The starting design is a nanobody directed at a DUF1059 domain-containing protein from the Parcubacteria group. No experiments are involved: all structures and binding outcomes are computational predictions.

Target sequence: MDKYSMTCSCGDVVSVDAGSQEEAVSKMKEMWTTEMIAQHFAEKHPGQEVITKEQCDAMIDQELKKEEAPSTDSGM

Starting nanobody: DVQLQASGGGSVQAGGSLRLSCVASQNILRFLSLGWYRQVPGSQRERVALIHNEVTSRAGSVEGRFTISRDNAKNSIYLQMNNLKPEDSAVYYCRATSYLAYWGQGTQVTVSS

Predicted complex (target, then binder):
Amino acid sequence: MDKYSMTCSCGDVVSVDAGSQEEAVSKMKEMWTTEMIAQHFAEKHPGQEVITKEQCDAMIDQELKKEEAPSTDSGM
Amino acid sequence: DVQLQASGGGSVQAGGSLRLSCVASQNILRFLSLGWYRQVPGSQRERVALIHNEVTSRAGSVEGRFTISRDNAKNSIYLQMNNLKPEDSAVYYCRATSYLAYWGQGTQVTVSS
Repeated sequence: MDKYSMTCSCGDVVSVDAGSQEEAVSKMKEMWTTEMIAQHFAEKHPGQEVITKEQCDAMIDQELKKEEAPSTDSGM
Repeated sequence: DVQLQASGGGSVQAGGSLRLSCVASQNILRFLSLGWYRQVPGSQRERVALIHNEVTSRAGSVEGRFTISRDNAKNSIYLQMNNLKPEDSAVYYCRATSYLAYWGQGTQVTVSS
């Protein structure tokens, strides 16, 4: 299991654990239903036009990234 | 008919930790989403963290410091708050959503510098 995340322009970080990029994308798209998108925009993007499910899914495809382990070298 | 009981608040010095708990009167698996919100007097409630299925989210201001979790056997959700700052002082509310939103009673968190 690896952690996958994306950061919204509002600053919120959204994360999921998955065994692959494909699984992470699937889980994230399942969470972002039309209702959840609307709730998020109402709460975190007041005054902005709510994006469509299609737009949200495209953003997930483009932005969701596996979190890399931070460098552990002694010079951190 | 859904009741949520929030607890675990208190006073702590900056840098400290608290764990908030919220116990539901019904099976939490029936809810679409579960989350924690906070409010200071004179402001609207602010979403702090949300859990929906296996996906979690949290406000950028608490990233790396707060973790939402759930324990289905205890019908509970939690907010682990680490490295607390004075600006985290607020009344914290849990919320559960299906077609209706259900709110817990608030629990006060006070962080002194």

Numbering runs sequentially along each chain, rather than by an antibody scheme. The binder's CDR2 and the framework just after it lie along a target strand, with Thr56, Arg58 and Gly60 making backbone hydrogen bonds to target Ser15, Val13 and Gly11. Binder Glu54 and Val55 meet the target helix carrying Lys27 and Met31, while binder Tyr37, Arg47 and Arg95 converge on Glu43 in another target helix. Each candidate changes one binder residue in the running best, initially this design.

## Arginine at 57

Is changing serine 57 to arginine likely to harm binding? Yes, it is predicted to be very harmful. Ser57 in CDR2 rests against target Val14, whereas the arginine candidate has no reliable pose. A long, charged side chain may be hard to fit into these largely nonpolar surroundings.

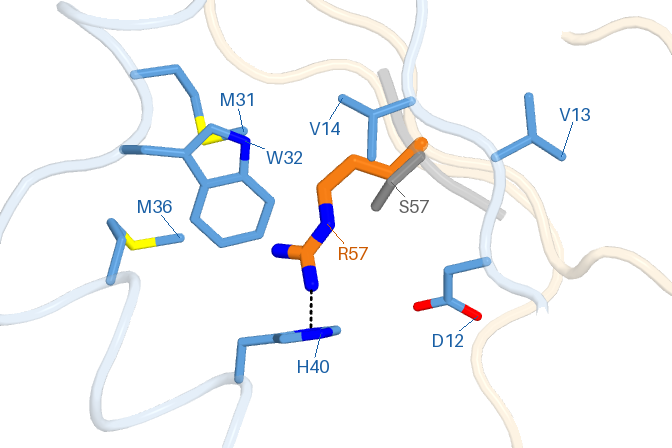
Serine 57 to arginine near target Val14, Met31 and Trp32, with the old side chain gray, the new one orange and target residues blue. The close-ups each come from a single predicted structure, whose polar contacts are dashed; the text follows the consensus of the predictions, so the two can differ.

## Isoleucine at 59

Does changing alanine 59 to isoleucine improve, impair or maintain binding? It likely impairs it. Either side chain only grazes target Gly11, Asp12 and Lys44. Elsewhere, binder Leu32 gains packing on target Met36, but binder Glu63 approaches target Glu67, a possible repulsion. The local contacts do not explain the decline.

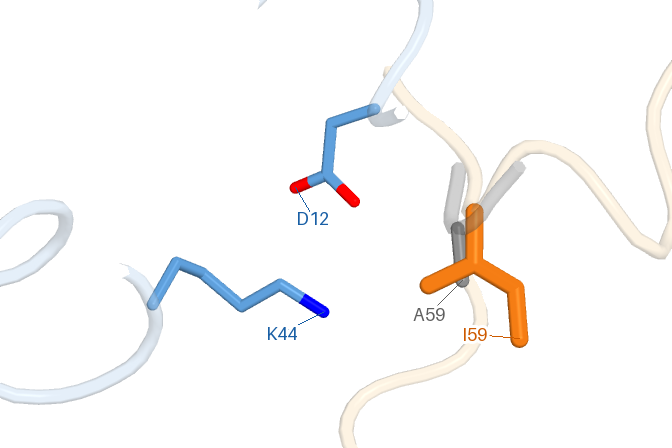
Alanine 59 to isoleucine, with target Asp12 and Lys44.

## Tryptophan at 58

Might changing arginine 58 to tryptophan make this a weaker binder? Yes, much weaker in the prediction. Arg58 pairs its backbone with target Val13, packs against it and hydrogen-bonds to Ser15, though it sits near the like-charged Lys3. Tryptophan yields no dependable pose, perhaps because its double ring fits poorly beside the strand.

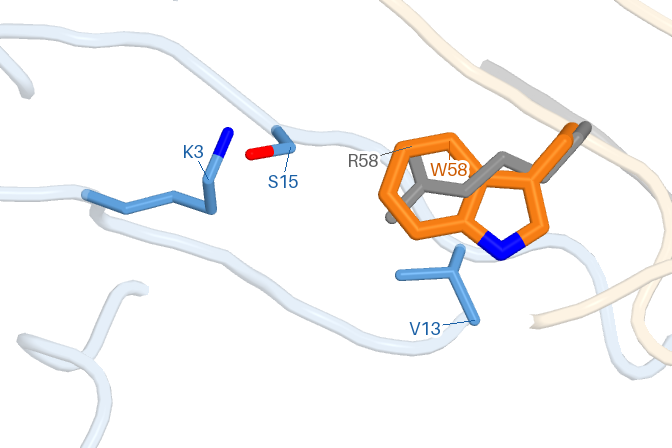
Arginine 58 to tryptophan, with target Lys3, Val13 and Ser15.

## Tryptophan at 54

Is changing glutamate 54 to tryptophan likely to hurt binding? Yes, the predicted harm is large. Glu54 lies against target Lys27 and forms a salt bridge with it. The candidate cannot be placed with confidence; lost charge pairing, added bulk or both could be responsible.

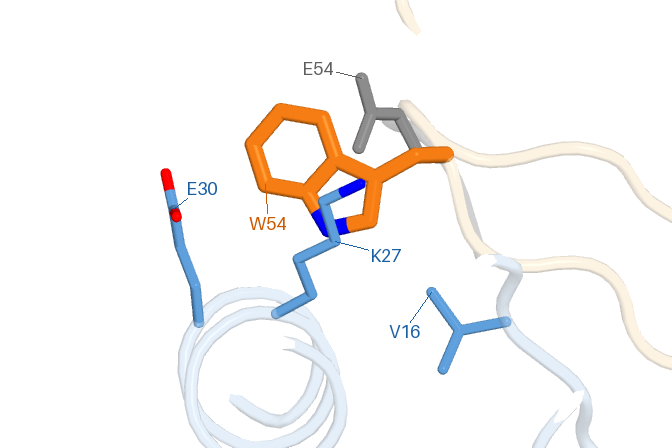
Glutamate 54 to tryptophan, with target Val16, Lys27 and Glu30.

## Alanine at 55

How does changing valine 55 to alanine affect binding? It likely impairs it severely. Val55 nestles among target Val16, Met28 and Met31, where strand meets helix. Alanine gives no trustworthy pose, plausibly because a lone methyl group leaves this hydrophobic pocket underfilled.

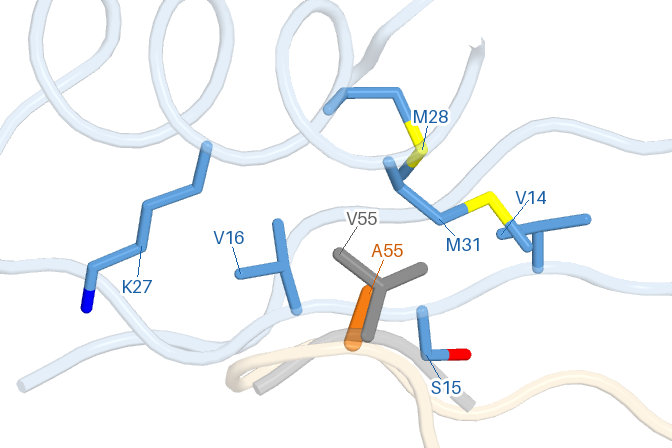
Valine 55 to alanine, with target Val16, Met28 and Met31.

## Tyrosine at 57

Would changing serine 57 to tyrosine weaken the binder? Yes, it is predicted to be far weaker. Tyrosine keeps the contact with target Val14 and adds packing and a hydrogen bond to Asp12, which binder Gly60 also bonds to. However, binder Arg47 loses its links to target Asp12 and His40, and binder Tyr37 its hydrogen bond to Glu43. The ring seems to gain contacts at the framework's expense.

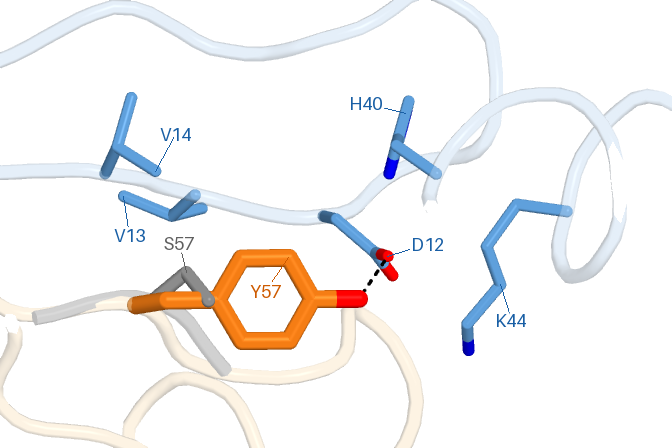
Serine 57 to tyrosine, with target Asp12, Val14 and His40.

## Tyrosine at 58

Is changing arginine 58 to tyrosine likely to harm binding? No, it is likely beneficial, and this candidate becomes the running best. The backbone bond to target Val13 survives, although the packing there and the bond to Ser15 go. The like-charge approach to target Lys3 disappears, and binder Arg47 gains a backbone hydrogen bond with target Lys44. Tryptophan also removes the charge, so any relief from repulsion probably needs a ring that fits.

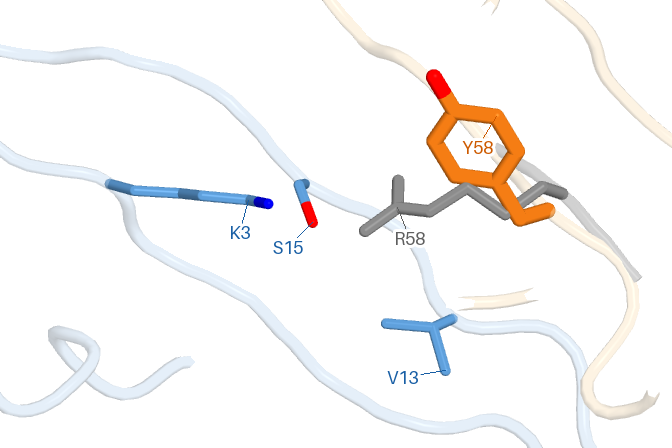
Arginine 58 to tyrosine, with target Lys3, Val13 and Ser15.

## Isoleucine at 55

Does changing valine 55 to isoleucine improve, impair or maintain binding? It is expected to impair it greatly. Valine's packing on target Val16, Met28 and Met31 gives way to an unresolved pose. Isoleucine is only one carbon larger, which suggests a pocket with little room to spare.

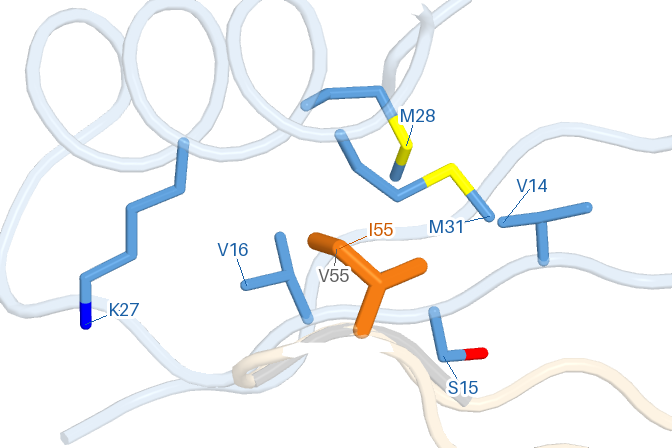
Valine 55 to isoleucine, with target Val16, Met28 and Met31.

## Threonine at 95

Could changing arginine 95 to threonine make the binder weaker? Yes, far weaker as modelled. Arg95 in CDR3 forms a salt bridge with target Glu43, and the threonine candidate has no convincing pose. Both charge and side-chain size change, so this result alone cannot say which matters.

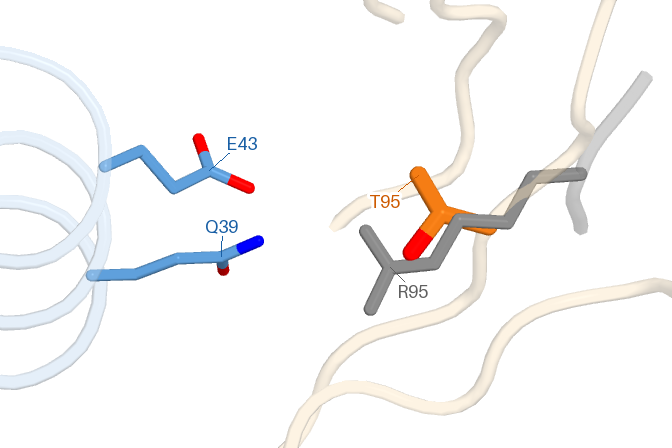
Arginine 95 to threonine, with target Gln39 and Glu43.

## Methionine at 57

Is changing serine 57 to methionine likely to be harmful? No, binding is predicted to benefit, and methionine joins Tyr58 in the running best. In the Tyr58 design, serine only brushes target Asp12, Val13 and Val14, whereas methionine packs against Val14 and Trp32. A flexible, nonpolar chain may settle where arginine and tyrosine cannot.

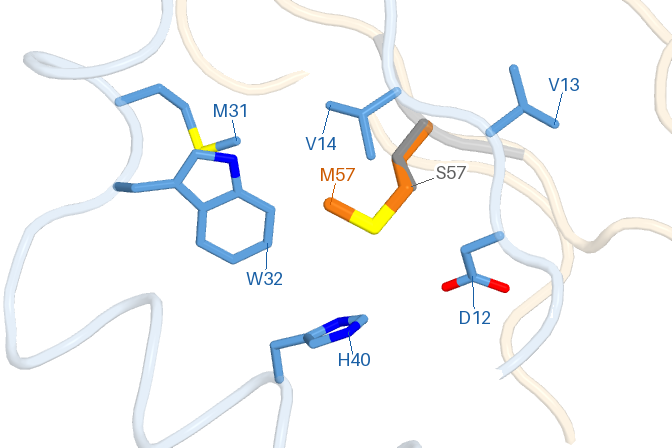
Serine 57 to methionine, with target Asp12, Val14 and Trp32.

## Asparagine at 55

What does changing valine 55 to asparagine do to binding? It likely impairs it badly, and no reliable pose emerges. Asparagine is near valine in size, but its polar amide would be a poor partner for target Val16, Met28 and Met31. The pocket appears selective for both shape and hydrophobicity.

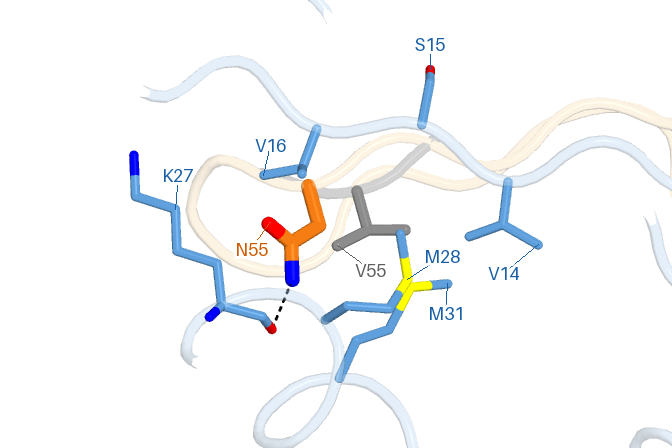
Valine 55 to asparagine, with target Val16, Met28 and Met31.

## Proline at 56

Might changing threonine 56 to proline leave a weaker binder? Yes, the predicted loss is large. Thr56 hydrogen-bonds backbone to backbone with target Ser15, while the proline candidate's placement is uncertain. Proline lacks an amide hydrogen and restricts the backbone, either of which could disrupt the pairing.

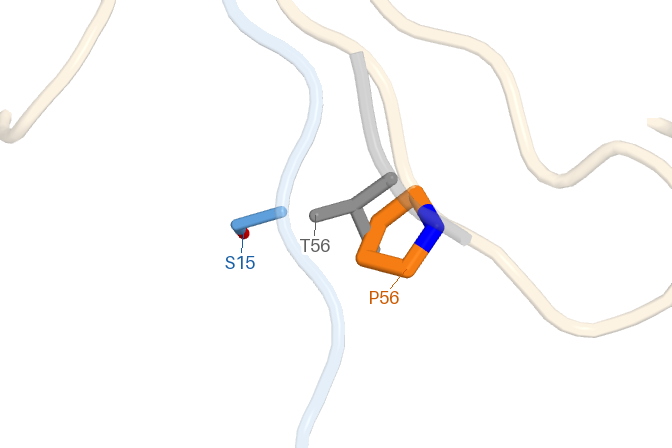
Threonine 56 to proline, with target Ser15.

## Tyrosine at 95

Is changing arginine 95 to tyrosine likely to harm binding? No, it is likely neutral, and the running best keeps arginine. The salt bridge to target Glu43 vanishes, and tyrosine merely skims Gln39. The bridge therefore looks dispensable. Given the threonine result, a large side chain may matter more, though the contacts do not show why.

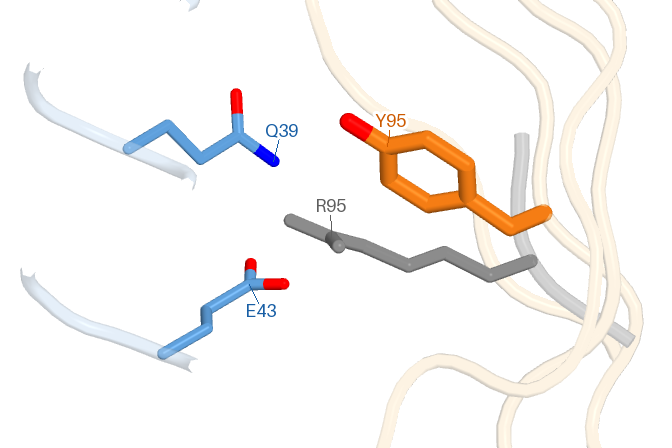
Arginine 95 to tyrosine, with target Gln39 and Glu43.

## Proline at 57

Does changing methionine 57 to proline improve, impair or maintain binding? It likely impairs it sharply. Methionine packs on target Val14 and Trp32, but proline gives no credible pose. Its ring may distort the backbone between binder residues 56 and 58, both paired with the target strand.

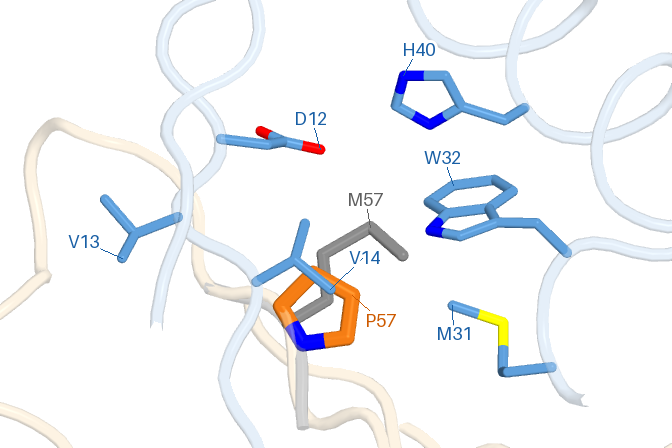
Methionine 57 to proline, laid onto the earlier design's pose, with target Val14 and Trp32.

## Lysine at 50

Would changing leucine 50 to lysine weaken the binder? Yes, it is predicted to be weaker. Leu50 in CDR2 lightly touches target Met36, and lysine adds only a faint contact with Gln39. Placing a charge near the interface without an acidic partner may be the cost.

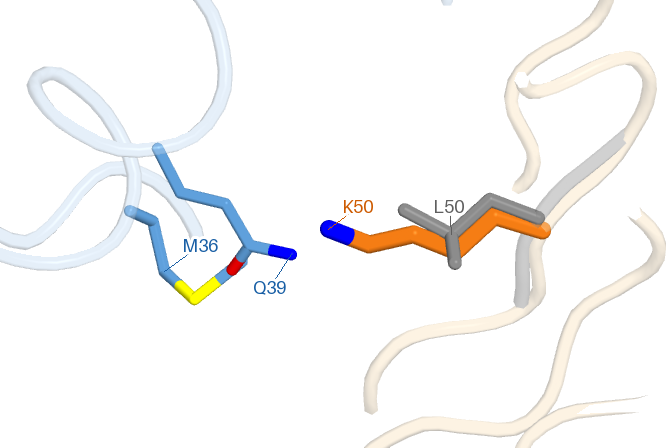
Leucine 50 to lysine, with target Met36 and Gln39.

## Alanine at 57

Is changing methionine 57 to alanine likely to hurt binding? No, it is likely neutral, and methionine stays. Alanine retains the packing on target Val14 but loses Trp32. Reaching Trp32 thus seems optional; nonpolar character without crowding or backbone strain may be what counts.

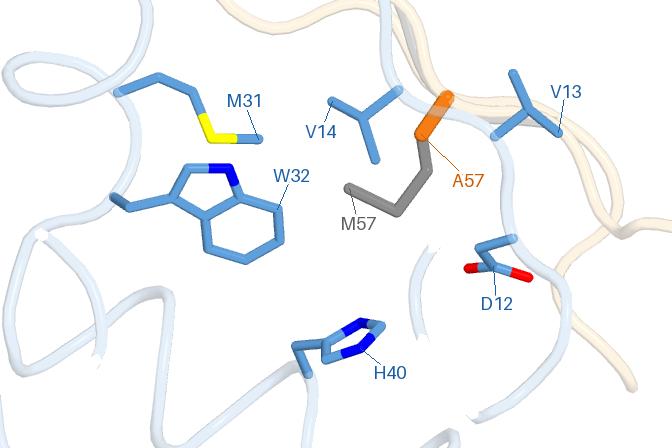
Methionine 57 to alanine, with target Val14 and Trp32.

## Histidine at 56

How does changing threonine 56 to histidine affect binding? It likely maintains it, so the running best keeps threonine. Both residues make the same backbone bond with target Ser15. Together with the proline result, this suggests that the position contributes mainly through its backbone.

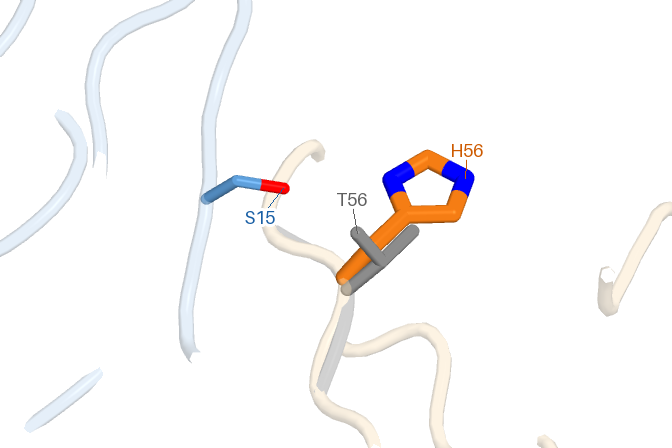
Threonine 56 to histidine, with target Ser15.

## Aspartate at 59

Could changing alanine 59 to aspartate make the binder weaker? No, it is predicted to be about equivalent, and alanine stays. Where alanine makes only glancing contacts, aspartate forms a salt bridge with target Lys44 but also sits near the negative Asp12. Attraction and repulsion may cancel.

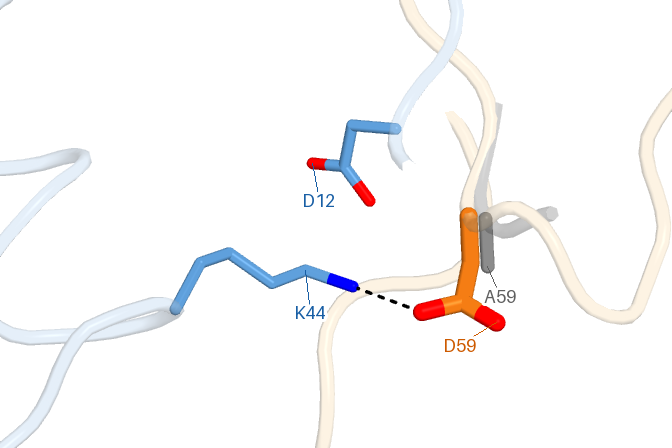
Alanine 59 to aspartate, with target Asp12 and Lys44.

## Tyrosine at 33

Is changing serine 33 to tyrosine likely to harm binding? No, it is likely beneficial, and the change enters the running best. Ser33 in CDR1 scarcely reaches target Met36. Tyrosine packs on target Met31 and Met36 and hydrogen-bonds to target Thr33 and the Met31 backbone, apparently using both ring and hydroxyl. Binder Tyr37 also gains a hydrogen bond to target Gln39, while binder Leu50 and Val55 gain packing on target Met36 and Lys27, respectively.

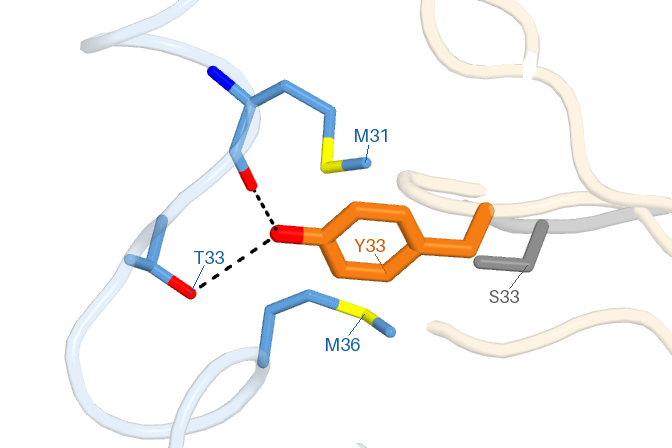
Serine 33 to tyrosine, with target Met31, Thr33 and Met36.

## What the target favors

The best design overall combines serine 33 to tyrosine, serine 57 to methionine and arginine 58 to tyrosine. It is predicted to bind far better than the start, with a confidently modelled interface.

Its sequence: DVQLQASGGGSVQAGGSLRLSCVASQNILRFLYLGWYRQVPGSQRERVALIHNEVTMYAGSVEGRFTISRDNAKNSIYLQMNNLKPEDSAVYYCRATSYLAYWGQGTQVTVSS

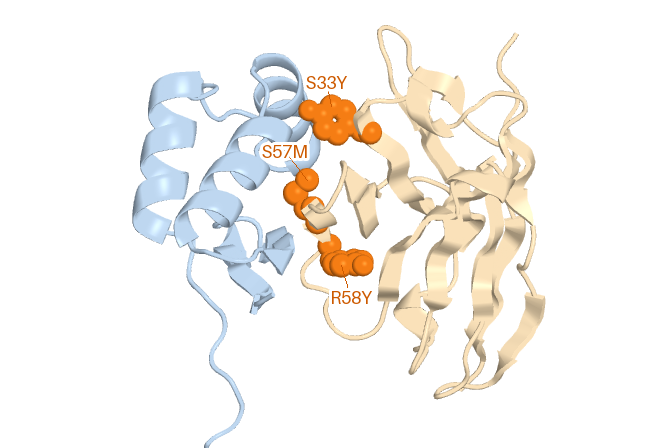
The whole final complex, with the target pale blue, the binder pale orange and side chains that differ from the start as orange spheres.

The predictions favor a binder that pairs its backbone with target Ser15, Val13 and Gly11 through positions 56, 58 and 60. Along that stretch, they favor threonine or histidine at 56, methionine or alanine at 57, and tyrosine at 58. Binder Val55 suits the pocket of target Val16, Met28 and Met31, Glu54 complements target Lys27, and Tyr33 covers target Met31 and Met36. Position 95 accepts arginine or tyrosine. Framework Tyr37 and Arg47, though never varied, supply a polar network around target Asp12, His40 and Glu43 that appears worth preserving.

The predictions disfavor proline at 56 or 57, arginine or tyrosine at 57, tryptophan at 54 or 58, and threonine at 95. Smaller, larger and polar replacements for Val55 all fare very poorly, while lysine at 50 and isoleucine at 59 carry milder predicted costs.